Binder replacements at a methionine- and glutamine-rich surface of a UPF0342 protein

A phenylalanine set among methionines and glutamines marks the largely helical binding site on UPF0342 protein GCM10007380_26370, from Bacillaceae. The binder is a 69-residue minibinder that meets this surface with two helices. All structures and outcomes here are computed, and no affinity has been measured.

Target sequence: MSVNIHDIAYSLQNALNEHPDLKNLQSLYAQILADPNAKPLFSEFQNFQMTMQQKMMQGAQISPEESTQAQALMAKVSQNPLISNLMQAEQRMNLVIQDLNKIIMKPLEDLYSSLNR

Starting binder: SPLSPEEREEIRMLIRYLNHLAFNLQIQIFRESEREGREEVVERLTELYEIVQEVIERLERLEEEAERQ

Predicted starting complex, target first:
Amino acid sequence: MSVNIHDIAYSLQNALNEHPDLKNLQSLYAQILADPNAKPLFSEFQNFQMTMQQKMMQGAQISPEESTQAQALMAKVSQNPLISNLMQAEQRMNLVIQDLNKIIMKPLEDLYSSLNR
Amino acid sequence: SPLSPEEREEIRMLIRYLNHLAFNLQIQIFRESEREGREEVVERLTELYEIVQEVIERLERLEEEAERQ
Repeated sequence: MSVNIHDIAYSLQNALNEHPDLKNLQSLYAQILADPNAKPLFSEFQNFQMTMQQKMMQGAQISPEESTQAQALMAKVSQNPLISNLMQAEQRMNLVIQDLNKIIMKPLEDLYSSLNR
Repeated sequence: SPLSPEEREEIRMLIRYLNHLAFNLQIQIFRESEREGREEVVERLTELYEIVQEVIERLERLEEEAERQ
């Protein structure tokens, strides 16, 4: 019997789908979309974020007016418990993904590091 | 000079925003990487992601130092 690395990877995907932090993200997203206060605020936040992302990728500077708008929006977002909990859940999930990436990349990193040293 | 309580709260809010941005950039990079002809877009998104991660790390160190005061 041989082990297929892709079978193992799909087993990892299944475990990730059942991961508590991913389930929490799914639940919080559903709650935000159902909440008449959180839904429009989150949409505004997403639109603002995309605008700022495009400006940063183009090397444009953020105006003082945009900075003031950003601070006000971030304060509203931070005060909304559903959106604040979503951001915390994203941070925990991101750490999980970063750890998995490190595990997957370790053999290649070790090989190339030993060849350079 | 030491950070005021207001400045520390602004740093916390910025860290939260940047973490959310980094999370969304990861998803965007994944999606674009699966499309042909999107290599320049992926490169730009990856550069921004790396900058955002560096800024997060710097801000977290500032917050830790202020907490010790």

Each variant carries replacements in the binder and is compared with the template, the best design up to that point.

1. Leu45 to Asp with Glu60 to Asp ranks worse. On the binder's second helix, Leu45 rests against target Met57, which Asp only grazes, while position 60 has no steady contact in either form. A short, charged side chain is probably a poor partner for methionine.

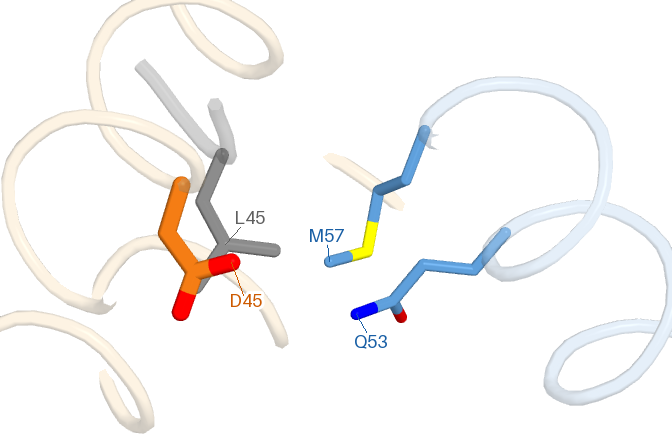
Leu45 to Asp near target Gln53 and Met57, with the old side chain gray, the new one orange and target residues blue. The close-ups each come from a single predicted structure, whose polar contacts are dashed; the text follows the consensus of the predictions, so the two can differ.

2. Met13 to Gln, His20 to Arg and Gln26 to Phe, all on the first helix, make predicted affinity fall sharply. Gln13 gives up methionine's packing on target Ala75 and Ser78. Arg20 turns histidine's hydrogen bond with target Glu90 into a salt bridge, and Phe26 lies against target Ile97. The pose shifts, however, so no single replacement can be blamed.

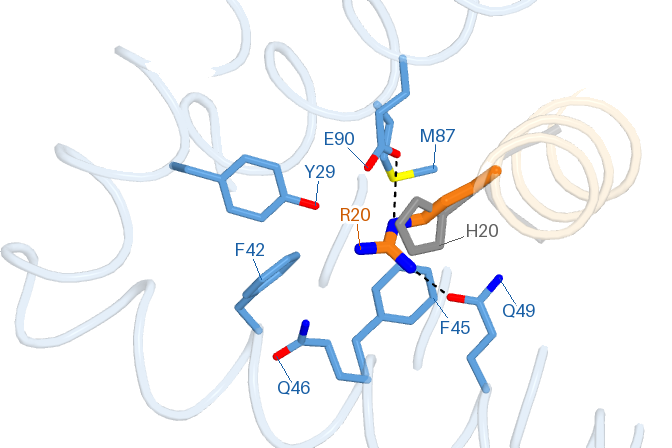
His20 to Arg, with target Phe42, Phe45, Gln49 and Glu90.

3. The combination of Arg16 to Ile, Asn19 to Thr and His20 to Arg is inferior by the score. Ile16 packs on target Met87, Thr19 adds target Asn94, and Arg20 again pairs with target Glu90. These gains do not explain the decline, though both Arg20 variants lose, hinting that compact histidine fits better beside target Phe45.

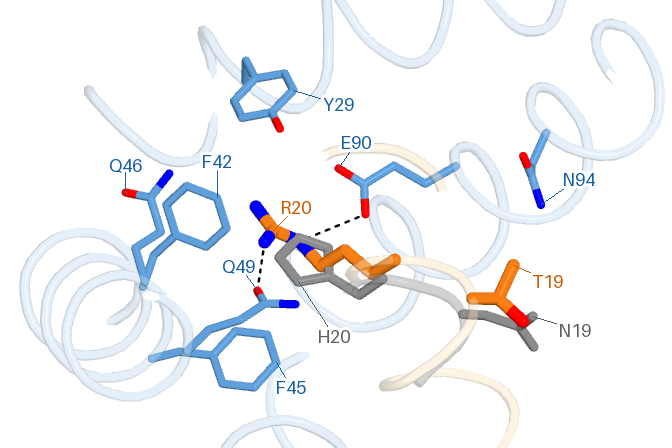
His20 to Arg and Asn19 to Thr, with target Phe45, Gln49, Glu90 and Asn94.

4. Leu14 to Tyr with Phe23 to Gln is predicted to be severely damaging. In the template, Leu14 brushes target Met74 and Phe23 covers target Glu90, Met93 and Asn94. The variant cannot be placed reliably on the target, so its contacts are unknown.

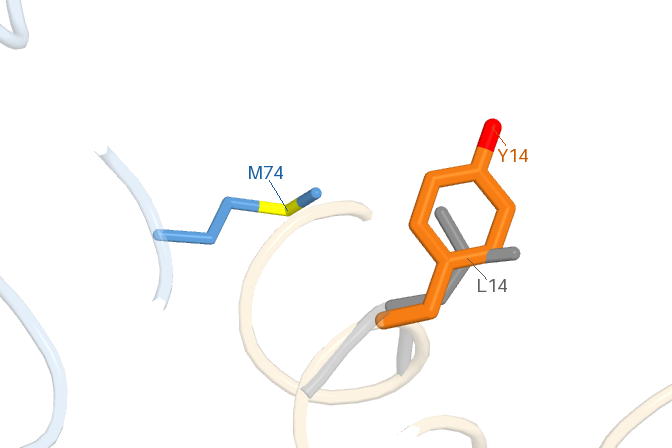
Leu14 to Tyr near target Met74, with the variant laid onto the template's pose.

5. Gln28 to Leu with Gln53 to His ranks worse. Binder Gln28 hydrogen-bonds to target Gln53, which the nonpolar leucine side chain cannot do, and Leu28 hardly reaches it. Binder His53 gains packing on target Gln98. Weaker engagement at position 28 may contribute, but its effect is not isolated.

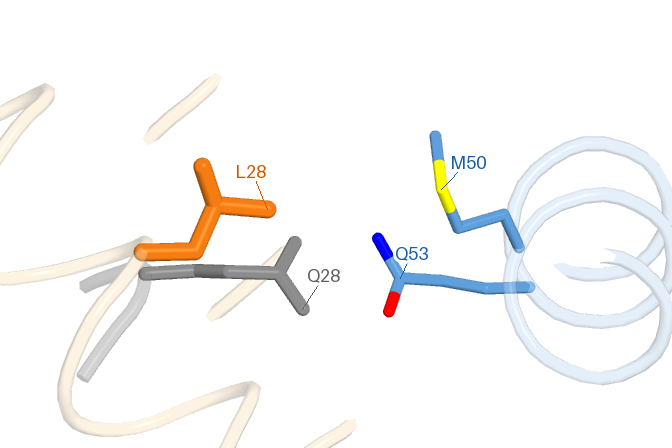
Gln28 to Leu, with target Met50 and Gln53.

6. Arg16 to Gln and Gln53 to Ile leave the ranking about level, and the template stays. Gln16 settles against target Met87, which arginine only skims, while binder position 53 remains in marginal contact with target Gln98. Neither original side chain appears essential.

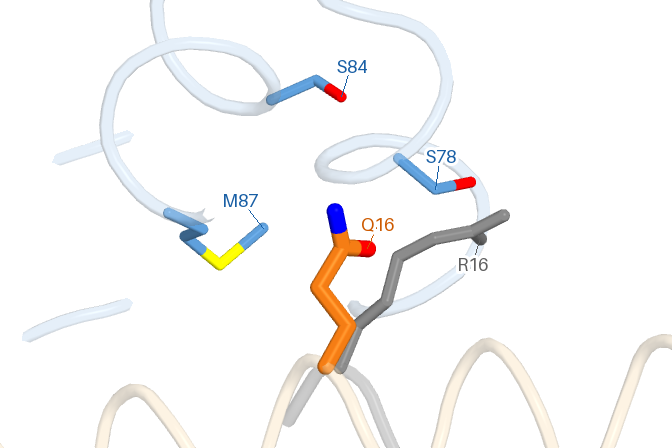
Arg16 to Gln, with target Ser78, Ser84 and Met87.

7. With Arg16 to Phe, Phe23 to Ile and Gln53 to Glu, predicted affinity falls steeply. Phe16 spreads over target Met87, Gln88 and Gln91, and binder Glu53 stays peripheral. Ile23 keeps target Glu90 and Asn94 but loses Met93. Its branched shape may fit poorly, although the contacts hardly account for so large a drop.

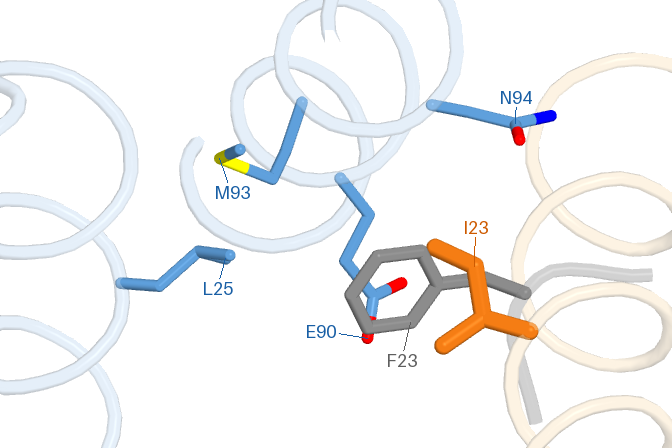
Phe23 to Ile, with target Glu90, Met93 and Asn94.

8. Met13 to Leu with Arg16 to Ala is predicted to be tolerated, without displacing the template. Leu13 sits more loosely than methionine on target Ala75 and Ser78, and Ala16 makes only glancing contacts. That most of the arginine can be removed suggests it contributes little.

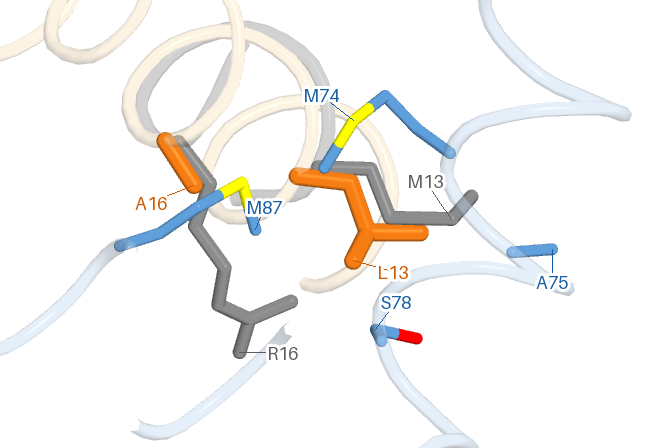
Met13 to Leu and Arg16 to Ala, with target Met74, Ala75, Ser78 and Met87.

9. Tyr17 to Phe with Ile51 to Arg ranks better and becomes the template. Phe17 keeps tyrosine's contacts with target Phe45, Gln49 and Met74 and adds Phe48 and Met52. Losing the hydroxyl plausibly lets the ring settle into this mostly nonpolar pocket. On the second helix, where Ile51 has no steady partner, Arg51 hydrogen-bonds to the backbone of target Met56. Either change could supply the gain.

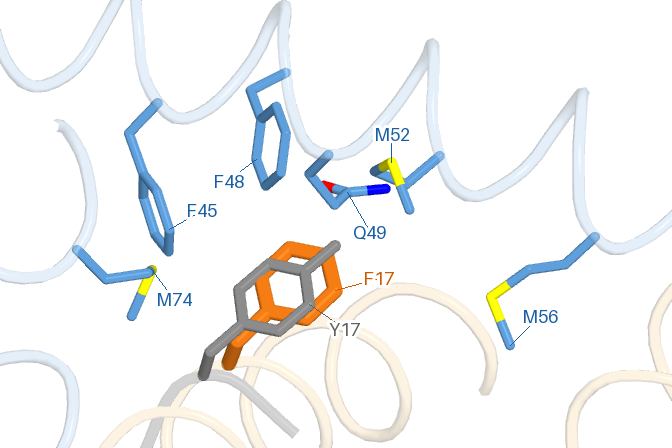
Tyr17 to Phe, with target Phe45, Phe48, Gln49, Met52 and Met74.

10. Predicted affinity rises with Asn24 to Arg, Leu25 to Ile and Val41 to Leu, and all are carried forward. Asn24 only grazes target Gln49, whereas the longer Arg24 also brushes Gln46, Met50 and Gln53. Ile25 preserves packing on target Gln53, and Leu41 just reaches target Met57. Binder Arg44 now packs on that methionine too, and Phe17 gains a backbone hydrogen bond with target Gln49. The benefit may be spread over several small adjustments.

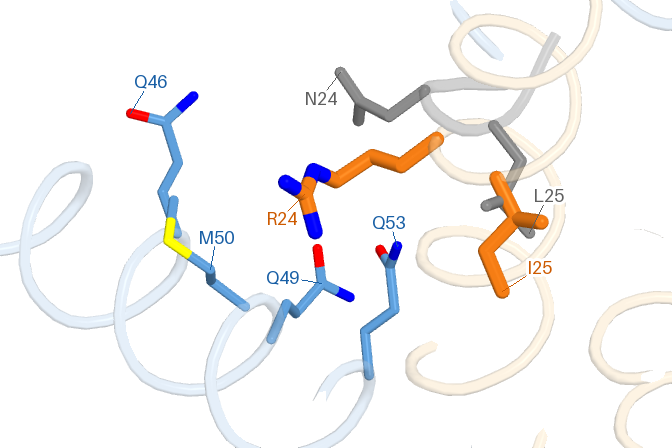
Asn24 to Arg and Leu25 to Ile, with target Gln46, Gln49, Met50 and Gln53.

11. Met13 to Leu with Leu48 to Ala is superior by the score and gives the next template. Leu13 matches methionine's contacts with target Gln71, Met74 and Ala75. Ala48 releases target Gln53 but keeps Met56 and Met57. Along the first helix, Glu10 gains a backbone hydrogen bond with target Gln71, Leu14 meets target Ser67, and Leu21 meets target Met52. Since Leu13 brings no gain in variant 8, the smaller residue at 48 may be what lets the binder seat closer, though the backgrounds differ.

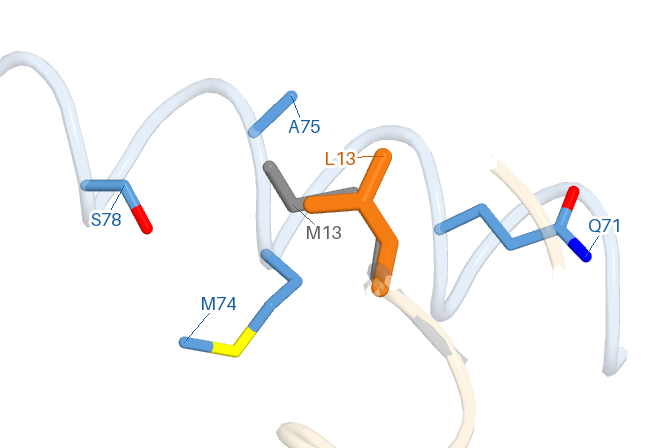
Met13 to Leu, with target Gln71, Met74, Ala75 and Ser78.

12. Glu10 to Gly with Phe23 to Arg ranks about the same, so neither is kept. Gly10 loses the packing and backbone hydrogen bond with target Gln71. Arg23 still lies on target Asn94 but leaves Glu90, forming no salt bridge. These contacts seem dispensable, and position 23 apparently needs no ring.

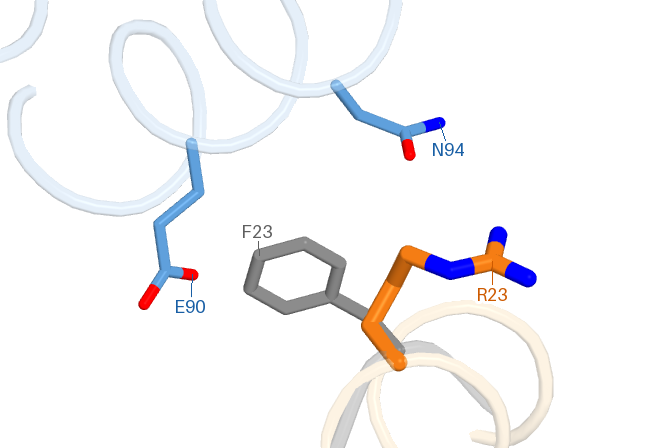
Phe23 to Arg, with target Glu90 and Asn94.

13. Leu14 to Tyr with Phe17 to Thr ranks far worse. Small, polar Thr17 loses target Phe48, Met52 and Ala70, probably leaving the pocket underfilled. Tyr14 trades target Ser67 for Met74 and a hydrogen bond to Gln71, while binder Glu10 and Leu13 lose hold of that glutamine. Tyr14 also appears in variant 4, so its bulk may share the blame.

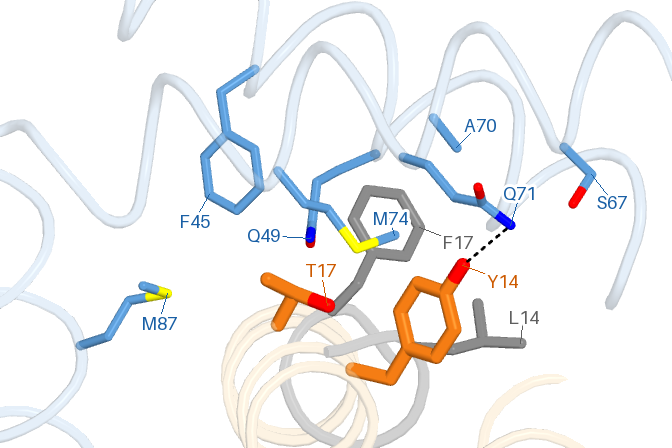
Phe17 to Thr and Leu14 to Tyr, with target Phe45, Ser67, Ala70, Gln71 and Met74.

14. Arg16 to Met, Phe23 to Arg and Gln28 to Met are predicted to be tolerated, and the template is unchanged. Met16 packs on target Met74 as arginine does, and Arg23 again retains only target Asn94. Met28 exchanges the hydrogen bond to target Gln53 for packing. Set beside Leu28 in variant 5, this suggests that reaching the glutamine matters more than bonding to it.

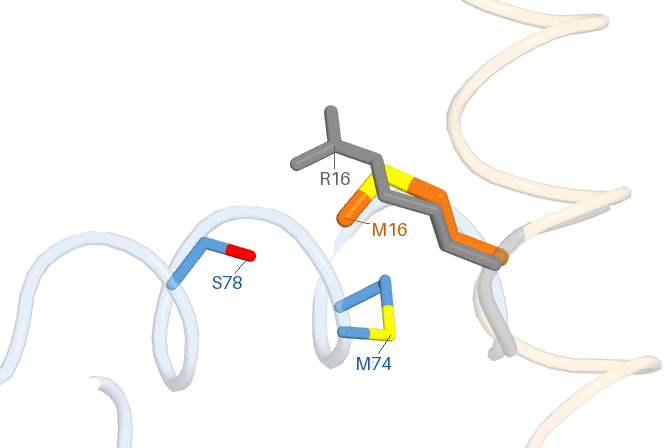
Arg16 to Met, with target Met74 and Ser78.

15. Phe23 to Ile with Ala48 to Tyr is far inferior by the score. Ile23 keeps phenylalanine's partners, and Tyr48 adds hydrogen bonds to the backbone of target Met56 and Gly59. Yet binder Glu10 and Leu13 lose contacts with target Gln71, and Leu14 leaves target Ser67. The large ring may lever the binder away, although Ile23 also accompanies the steep loss in variant 7.

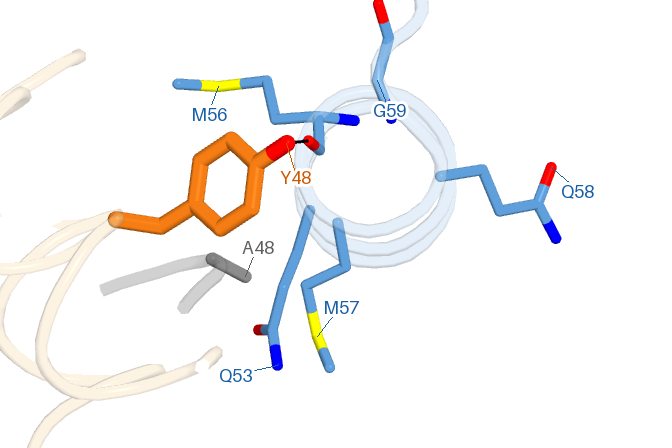
Ala48 to Tyr, with target Met56, Met57 and Gly59.

16. Phe17 to Trp with Leu45 to Val is predicted to be strongly damaging. Trp17 reaches target Ile62 but leaves Phe45, while Val45 still packs on target Met57. Binder Leu21 loses target Met52, and the hydrogen bonds from Glu10 to target Gln71 and Arg24 to target Gln53 disappear. The larger ring probably overfills the pocket, though valine's share is unresolved.

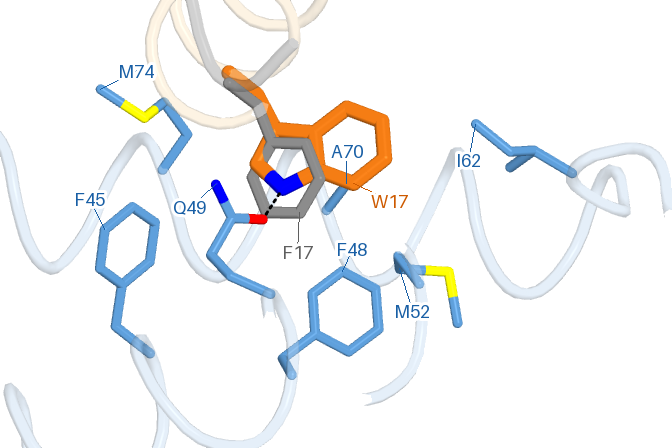
Phe17 to Trp, with target Phe45, Phe48, Met52, Ile62 and Met74.

The best design is variant 11, which ranks far better than the start and has a confidently predicted interface. It carries Leu13, Phe17, Arg24, Ile25, Leu41, Ala48 and Arg51.

Final binder: SPLSPEEREEIRLLIRFLNHLAFRIQIQIFRESEREGREELVERLTEAYERVQEVIERLERLEEEAERQ

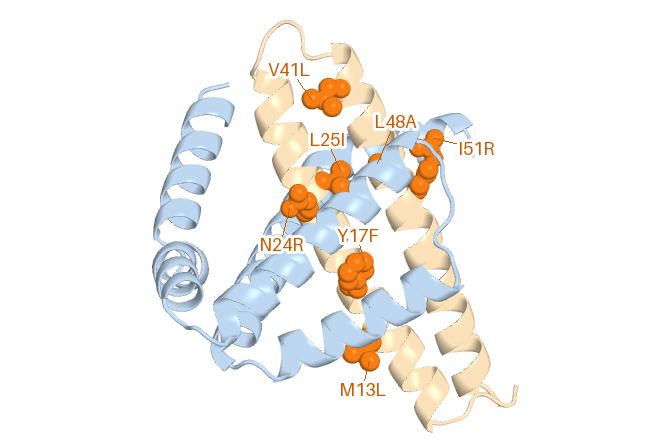
The final complex, with the target pale blue, the binder pale orange and side chains that differ from the start as orange spheres.

The predictions favor a first helix anchored by phenylalanine at binder position 17, among target Phe45, Phe48, Gln49, Met52, Ala70 and Met74. Around it, they favor leucines at 13, 14 and 21, and histidine at 20, packed on target Phe45 and hydrogen-bonded to Glu90. Target Gln53 is met by binder Ile25 and by long side chains at 24 and 28, both of which hydrogen-bond to it in the final design. On the second helix, the preferred cover for target Met56 and Met57 is leucine at 45, a small residue at 48 and an arginine at 51 that reaches the target backbone.

Binder positions 10 and 16 appear more permissive, and 23 accepts phenylalanine or arginine. The predictions argue against tyrosine at 14 or 48, threonine or tryptophan at 17, arginine at 20, isoleucine at 23 and aspartate at 45, although each is tested only alongside other replacements. Throughout, a close fit of both helices appears to count for more than an added hydrogen bond or salt bridge.